Side-chain replacements in a minibinder against an LprI family protein

A tyrosine on a loop of the target offers a binder both an aromatic ring and a backbone hydrogen-bonding partner. Nearby helices present leucines, a methionine and many charged side chains. The target is a lysozyme inhibitor LprI family protein from Bacillaceae, possibly a single domain of it, and the binder is an 81-residue minibinder. All structures and binding effects here are model predictions, so experiments might show otherwise.

Target sequence: MTDNTGSFYMVQVVDVPLRGSVKTGNLGYYQVYQNGTYEEFHPSVDTNNINTAGKEEYLKRLNGMEEADRNAEVKSTTQDMIDQEDERYKKWDAVLNEIYNALQEQLPADEMDKLREGQRNWIRNRDTQAEEASLKYEGGTLQPLEAIATKATITKERCYELVASYMK

Starting binder: QRELPLLRPDGTPIRVRVESVIDNGRTYEVALTDSEGRAYRLTLPKNQPTGLRRVVTDDGREEEVYISVQFHRAIENLAQQ

Here is the predicted structure of the unmutated complex.
């Protein structure tokens, strides 16, 4: 089985990730990928070890996931929106774990020790940020919606940040 | 043009129609109408995709709505057309 579904959306992927919700270095990497400026340097692809996929392959995958999120049906009730964001969070969290595992195999031990500590701190900070963002909606159905939407967005941003900062 | 849900502060959905989207660089300026034909203007910051926002009616009154991630994305998609 192959995971080739991401290539369907190349035209749409070029347009989607450059817009907006991200304020970190992720915008820079989105632009580079979206504009094709770095279609560059595709050495021969060795396809027998997915855990050694490089920065370009992960950016392509992340951009495909973002395009899928952009094209998802807009739900009409608050509970359906909450459920949709929970699915989005789970998808990005799964890929974050894949990125982390790939970095574990690639980085020198001292750099990986720093990343491991940073990741534990980041998880706590993510969960705190989501809770804090939701507190102004306490007591209503907007509270869980804001919490899970914040968590999904921050998790996506971390995926892009790890790829940009650590992958070769 | 797309019909989209906005959420009242109590979480109740209302259906609006997006009449136009103007990209000002840092914001989207969105013209909306509700099912009763009332016109609203919404300024949507690109760097804050969710949360309570004030909409302004044609007669200058302000109302609050909650902008979901899904609504923000729909506006981004329309701005690219």
């Amino acid at each position: 089985m192959t995971d080739n579904t991401g290539s369907f959306y190349m035209v749409q992927v070029v347009d989607v990730p450059l817009r907006g919700s991200v304020k970190t270095g992720n915008l820079g990497y989105y632009q580079v990928y979206q504009n094709g400026t770095y279609e560059e340097f595709h050495p021969s692809v060795d396809t027998n070890n997915i855990n050694t996929a490089g920065k370009e392959e992960y950016l392509k995958r992340l951009n495909g996931m973002e395009e899928a999120d952009r094209n998802a049906e807009v739900k009409s009730t608050t509970q359906d929106m909450i459920d949709q964001e929970d699915e989005r969070y789970k998808k990005w969290d799964a890929v974050l774990n894949e990125i982390y595992n790939a970095l574990q195999e690639q980085l020198p031990a001292d750099e990986m020790d720093k990343l491991r500590e940073g990741q534990r701190n980041w998880i706590r900070n993510r969960d705190t940020q989501a809770e804090e963002a939701s507190l102004k909606y306490e007591g209503g159905t907007l509270q869980p919606l804001e919490a899970i939407a914040t968590k999904a967005t921050i998790t996506k941003e971390r995926c892009y940040e790890l790829v940009a900062s650590y992958m070769k | 043009q797309r019909e989209l849900p906005l959420l009242r502060p109590d979480g109740t959905p209302i259906r609006v129609r997006v009449e136009s989207v103007i990209d000002n660089g840092r914001t989207y300026e969105v013209a909306l109408t509700d099912s009763e034909g009332r016109a609203y203007r919404l300024t949507l910051p690109k760097n804050q995709p969710t949360g309570l926002r004030r909409v302004v009616t044609d007669d200058g009154r302000e109302e609050e709505v909650y902008i979901s991630v899904q609504f923000h994305r729909a506006i981004e998609n329309l701005a690219q057309q």

Each step applies replacements to the current lead, initially the starting binder, and is judged against it. Replacements always refer to the binder.

Step 1. R8K+V69L alters two peripheral residues: binder R8 grazes target L142, and binder V69 grazes target E85, R88 and A149. The prediction flags a possible lack of effect on affinity, and the lead stays. K8 remains marginal, while L69 brushes target T153 in place of A149. Both replacements conserve side-chain character at the rim, which probably explains the tolerance.

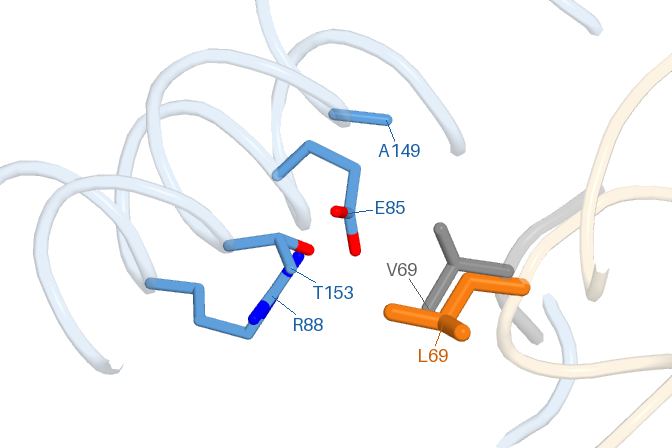
V69L beside target E85, R88, A149 and T153, with the old side chain gray, the new one orange and target residues blue. Dashes in these pictures mark polar contacts in a single prediction; only those that persist from model to model count as bonds in the text.

Step 2. R15Y+Y28E replaces binder R15, which lightly touches target S76, and Y28, which has no stable contact. On computation, the pair looks like a downgrade and is dropped. Y15 rests against target S76, but the binder shifts, losing contacts with target M81 and L142 and a hydrogen bond to T78. The shift may cost more than the new contacts return.

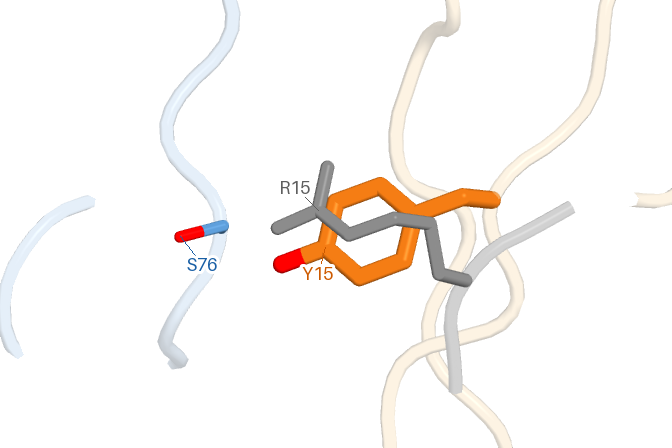
R15Y beside target S76.

Step 3. R8L+Y66N changes the marginal binder R8 together with binder Y66, which lies against target Y137, L142 and L145 and hydrogen-bonds to E146. This variant's predicted binding is far weaker than the current lead's, with no reliable placement on the target. Loss of the tyrosine is the likelier cause, since asparagine is too small and polar to cover that hydrophobic patch.

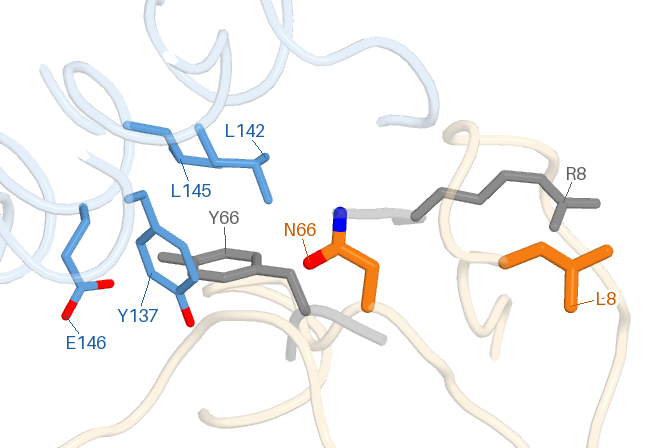
Y66N and R8L, with target Y137, L142, L145 and E146.

Step 4. R15E+Q48K reverses the charge at binder R15, at the edge of target S76, and adds a charge at Q48, a loop residue without persistent contacts. The prediction flags a possible affinity gain, and the variant becomes the current lead. Neither new side chain holds a steady contact, so the contacts do not explain the gain.

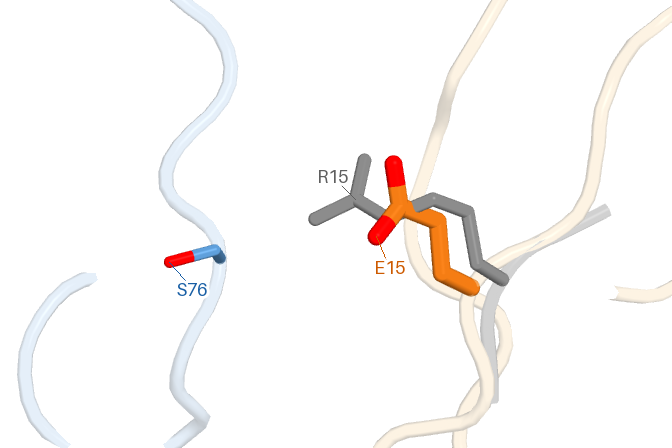
R15E beside target S76.

Step 5. Q1N+N77Q shortens binder Q1, which lies on target V74, and lengthens binder N77, which sits against target R70 and hydrogen-bonds to its backbone. Modelled binding declines, and the lead is unchanged. N1 leaves the target, and Q77 only brushes R70. The extra methylene probably carries the amide out of bonding position, although the lost terminal contact may also matter.

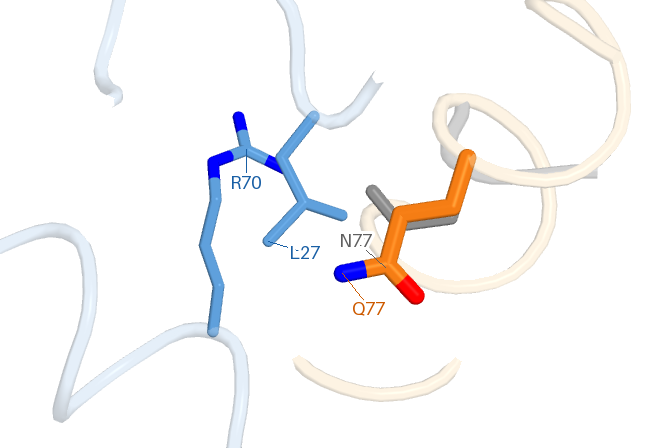
N77Q with target L27 and R70, the old binder laid onto the new pose.

Step 6. L52V+Q70E involves binder L52, which meets target Y137 through packing and a backbone hydrogen bond, and binder Q70, which contacts target V74 and hydrogen-bonds to Q84. Predicted binding is much weaker than the current lead's. V52 keeps both interactions with Y137. E70 loses its hydrogen bond and puts a negative charge near target E85, making it the more likely source of the loss.

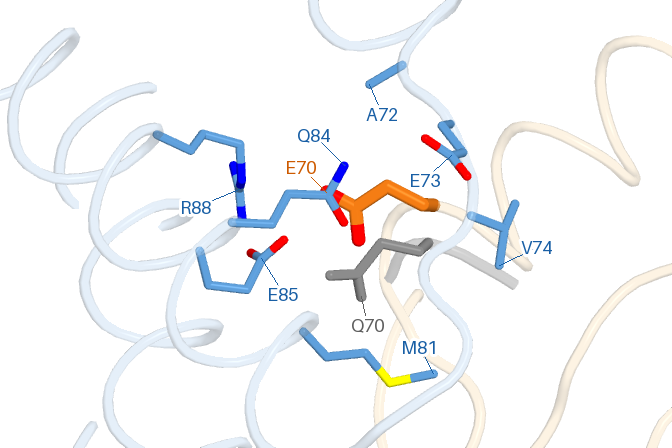
Q70E among target A72, E73, V74, M81, Q84, E85 and R88.

Step 7. D10S+N77L replaces binder D10, a loop residue skimming target T141, and N77, the partner of target R70. The prediction flags a possible large affinity loss, and no dependable pose emerges. Leucine is close to asparagine in size but cannot hydrogen-bond through its side chain, so removal of the bond to the R70 backbone is a plausible cause.

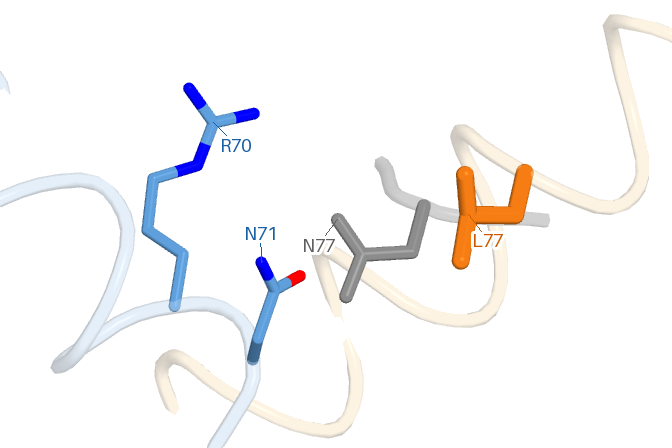
N77L beside target R70 and N71.

Step 8. G11P+Q70D changes binder G11, whose backbone hydrogen-bonds to target T78, and Q70, which lies against target V74 and Q84. The computed result is a severe downgrade, again without a credible bound arrangement. Either replacement could be responsible: proline restricts the backbone and lacks an amide hydrogen, while aspartate shortens the side chain and brings acid toward target E85.

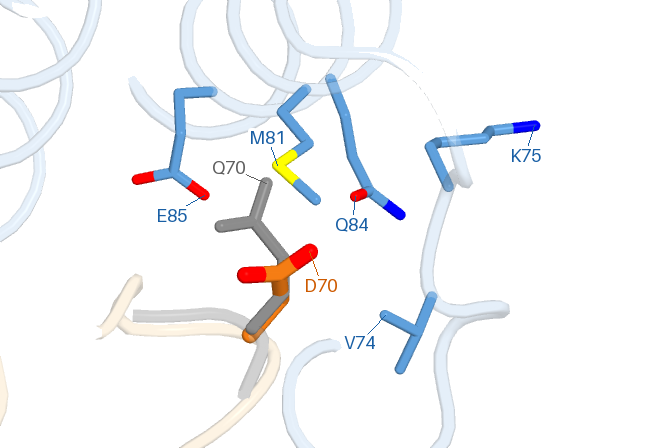
Q70D with target V74, K75, M81, Q84 and E85, the variant laid onto the earlier design's pose.

Step 9. P13S+Y28S replaces binder P13, which just reaches target S76, and Y28, which stays clear of the target. Predicted binding is stronger than the current lead's, and both replacements are carried forward. S13 lies against target S76 and hydrogen-bonds to its backbone. Binder L52 gains target L142 and binder S68 gains M81, while binder P5, L7 and G11 each lose a contact. The new bond may help, but its effect cannot be separated from these adjustments or from Y28S.

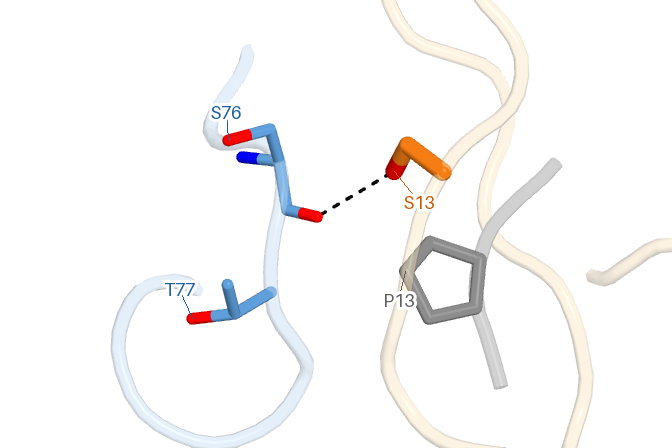
P13S beside target S76 and T77.

Step 10. E15R+S68P+R73Y restores arginine at the non-contacting binder position 15 and changes binder S68, a loop residue on target M81. It also replaces binder R73, which forms a salt bridge with target E66 and rests on D69 and R70, but lies near the positive charges of R70, R88 and K156. The prediction flags a possible affinity gain, giving a new lead with all three replacements. Y73 hydrogen-bonds to target E66 and lies across E66, D69 and R70, while P68 retains M81. Relief of charge repulsion and a stiffer loop are both plausible contributors.

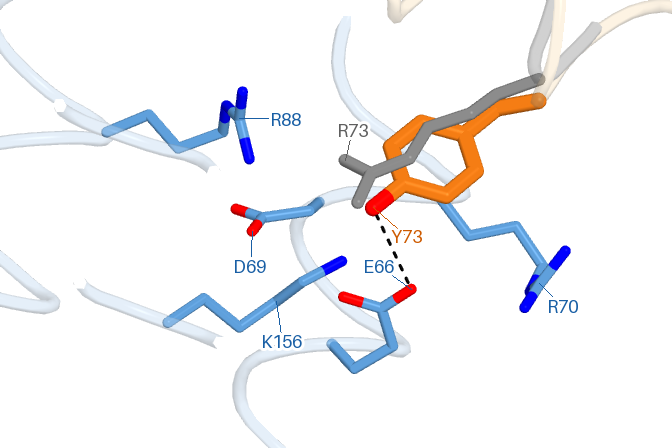
R73Y among target E66, D69, R70, R88 and K156.

Step 11. P5Q+G11M alters binder P5, seated against target V74, S76 and M81, and G11, whose backbone bonds to target T78 in the current lead. In the model this is a major downgrade. Q5 keeps only target S76, M11 touches T141 instead of bonding to T78, and binder S13 loses its hydrogen bond. The compact proline and glycine probably let these strands approach more closely than long side chains allow.

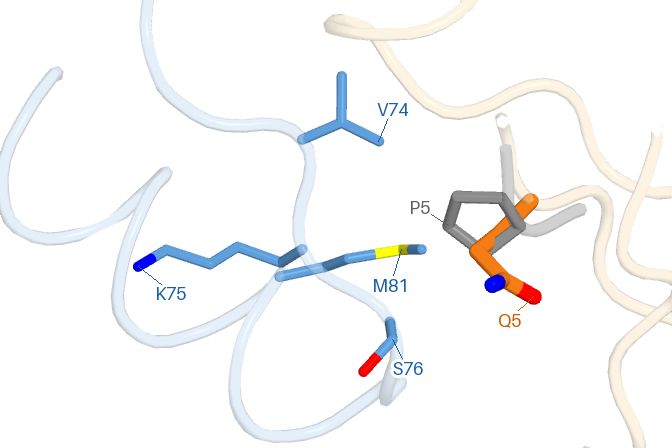
P5Q with target V74, K75, S76 and M81.

Step 12. N47K+Y66Q pairs a change at binder N47, which has no lasting contact, with one at binder Y66, which contacts target Y137, L142, L145 and E146. Expected binding falls far below the current lead's, and the model cannot place the binder with confidence. As in step 3, a side-chain amide appears to be a poor substitute for the ring, although neither step changes the tyrosine alone.

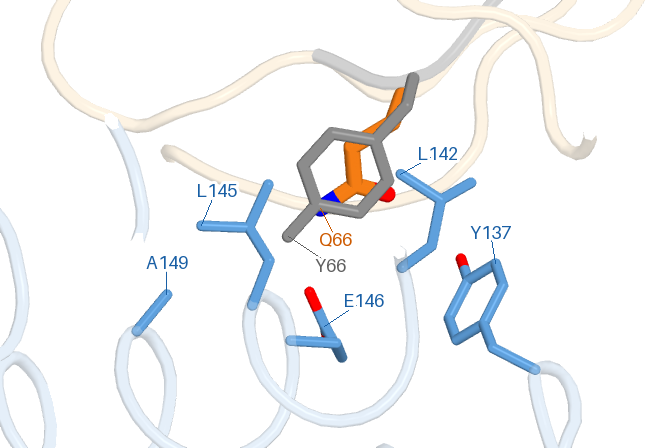
Y66Q with target Y137, L142, L145, E146 and A149, the variant laid onto the earlier design's pose.

Step 13. G11H+T50Y+Y73D replaces three hydrogen-bonding binder residues: G11 bonds to target T78, T50 to target E146, and Y73 to target E66. A possible large affinity loss is predicted, with no trustworthy pose. Histidine and tyrosine may crowd sites that held small residues, and D73 would face the acidic target E66 and D69. The individual effects remain unresolved.

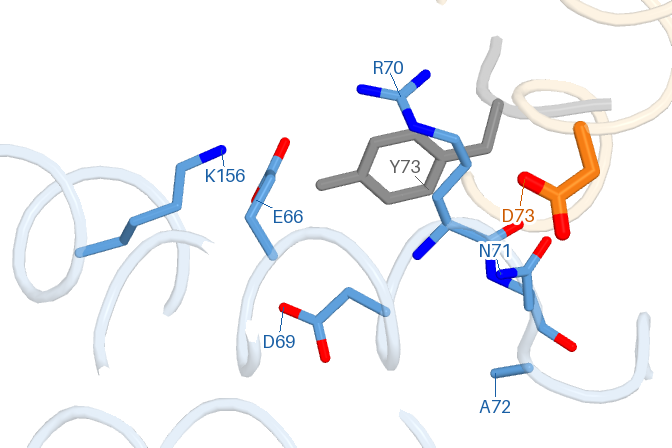
Y73D with target E66, D69, R70, N71, A72 and K156, the variant laid onto the earlier design's pose.

Step 14. P9Y+P49Y changes two binder loop prolines: P9 skims target L142, and P49 has no regular contact. The pair computes as a downgrade and is not kept. Y9 nevertheless lies against target Y137 and L142, Y49 brushes target R19, and binder V69 gains target R88. These added contacts do not account for the decline, which may reflect lost loop rigidity.

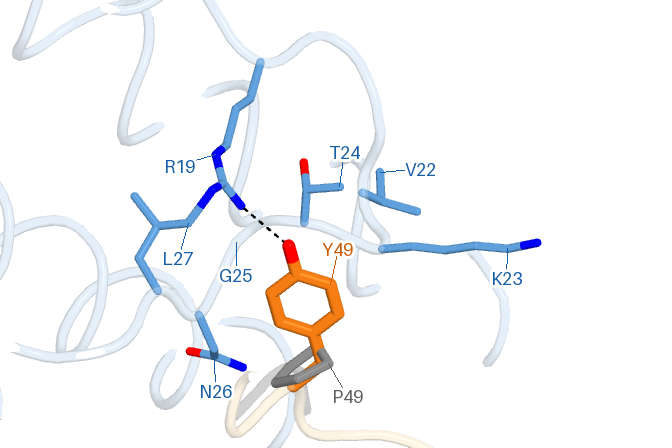
P49Y with target R19, V22, K23, T24, G25, N26 and L27.

Step 15. S13H+V69H replaces binder S13, hydrogen-bonded to the backbone of target S76, and V69, at the margin of target E85 and R88. Predicted binding is on par with that of the current lead, which is retained. H13 touches S76 without the bond, H69 hydrogen-bonds to target R88 and T153, and binder Y73 loses its packing against target E66. Gains and losses may cancel, or both positions may simply be permissive.

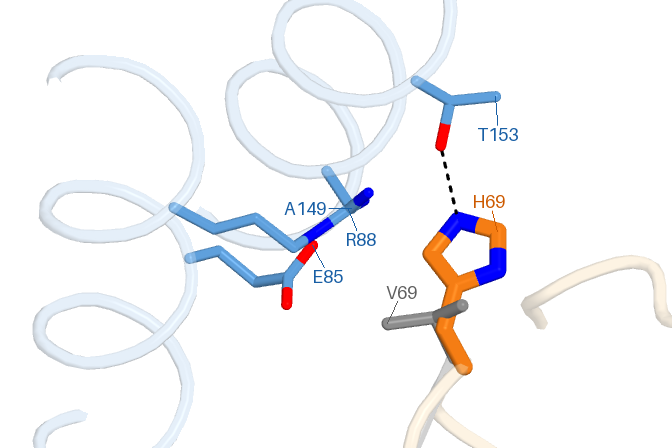
V69H among target E85, R88, A149 and T153.

Step 16. D10E+N77S lengthens binder D10, at the fringe of target T141, and shortens N77, which bonds to the backbone of target R70. The prediction flags a possible steep loss of affinity. E10 still only skims T141, whereas S77 has no stable contact. Together with the glutamine and leucine variants, this suggests that position 77 needs both the reach and the amide of asparagine.

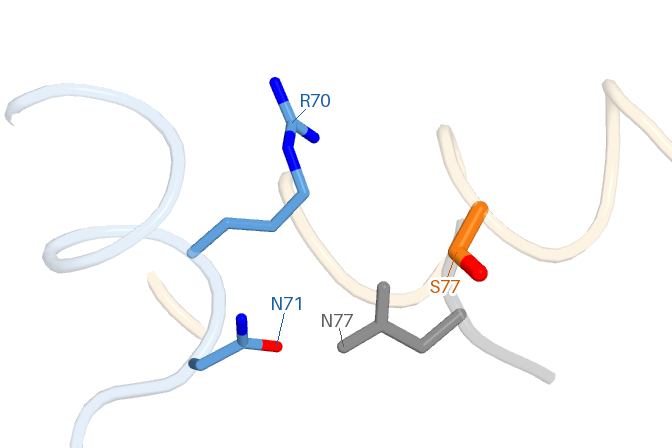
N77S beside target R70 and N71.

Step 17. P5G+L7V trims two residues of the binder's first strand: P5 contacts target V74, S76 and M81, and L7 contacts target T78, M81 and L142. The modelled outcome is a large downgrade. G5 makes only glancing contacts, and V7 touches target T77 and M81 but no longer T78 or L142. Reduced nonpolar coverage is the likely cost, perhaps compounded by glycine's flexibility.

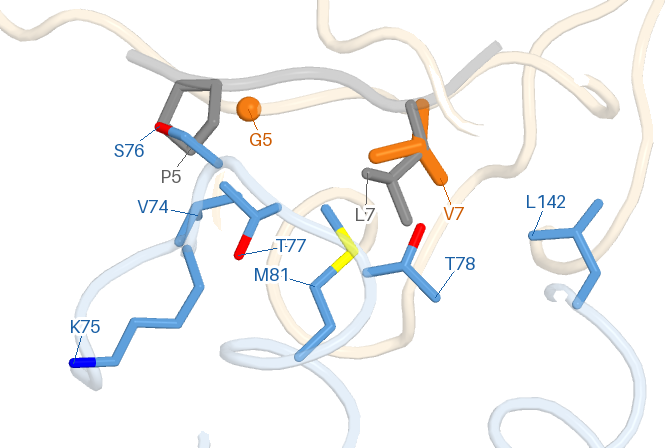
L7V and P5G with target V74, K75, S76, T77, T78, M81 and L142.

Step 18. L7F+Q70K+N77S changes binder L7, on target T78, M81 and L142; binder Q70, which now bonds to the backbone of target D69 and touches Q84; and N77, on target R70. Predicted binding is far weaker than the current lead's. F7 extends its contacts to target S76 and T77, and K70 bonds to the backbone of target D69, R70 and A72. However, K70 leaves Q84, S77 disengages, and binder S13 loses its hydrogen bond. N77S also features in the large loss of step 16, so it may mask any benefit from the other two.

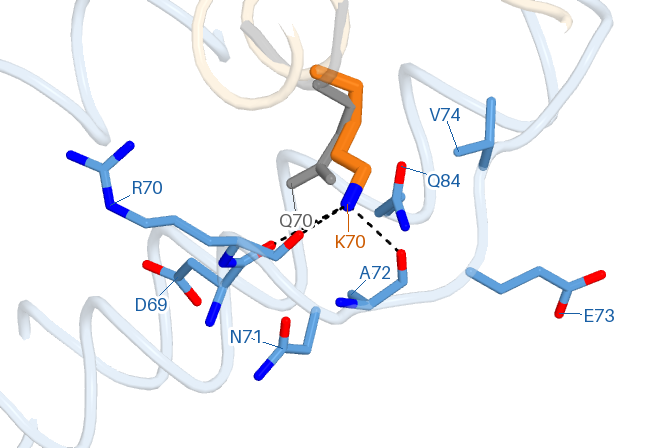
Q70K among target D69, R70, N71, A72, E73, V74 and Q84.

The best design is the lead from step 10, which has a confidently modelled interface and is predicted to bind far better than the start. It carries P13S+Y28S+Q48K+S68P+R73Y, with position 15 back at arginine.

Final binder: QRELPLLRPDGTSIRVRVESVIDNGRTSEVALTDSEGRAYRLTLPKNKPTGLRRVVTDDGREEEVYIPVQFHYAIENLAQQ

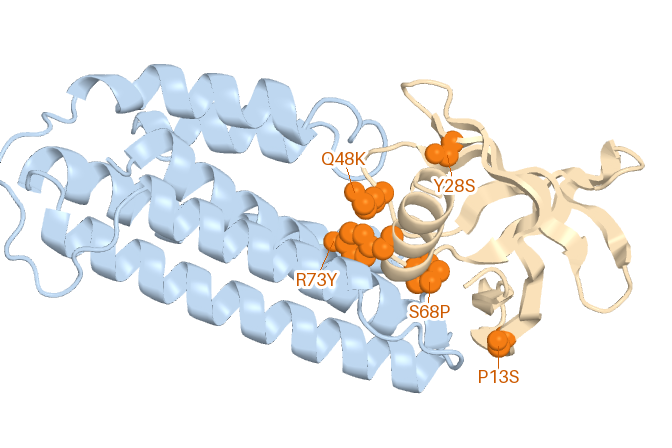
The whole final complex, with the target pale blue, the binder pale orange and side chains that differ from the start as orange spheres.

The predictions favor a binder that covers the target's nonpolar patches and makes well-placed hydrogen bonds around them, though no replacement is tested alone. At binder position 66 they favor tyrosine, whose ring spans target Y137, L142 and L145 while it bonds to E146. Binder L52 and T50 support it at target Y137 and E146. Binder L4, P5, L7 and P68 supply nonpolar cover along target V74, M81 and L142. Glycine at binder position 11 suits the close approach to target T78, and serine at 13 can bond to the S76 backbone.

On the binder helix, the preferred residues are neutral and able to hydrogen-bond: glutamine at 70 near target Q84, tyrosine at 73 across target E66, D69 and R70, and asparagine at 77 against the R70 backbone. Binder E76 adds a salt bridge to target R70 but is never varied.

The predictions disfavor variants with an amide in place of binder Y66, acids at 70 or 73, larger residues at 11, trimmed side chains at 5 and 7, or any tested substitute for N77. Binder position 69 appears tolerant, and extra contacts from large aromatic residues at the rim do not by themselves improve predicted binding.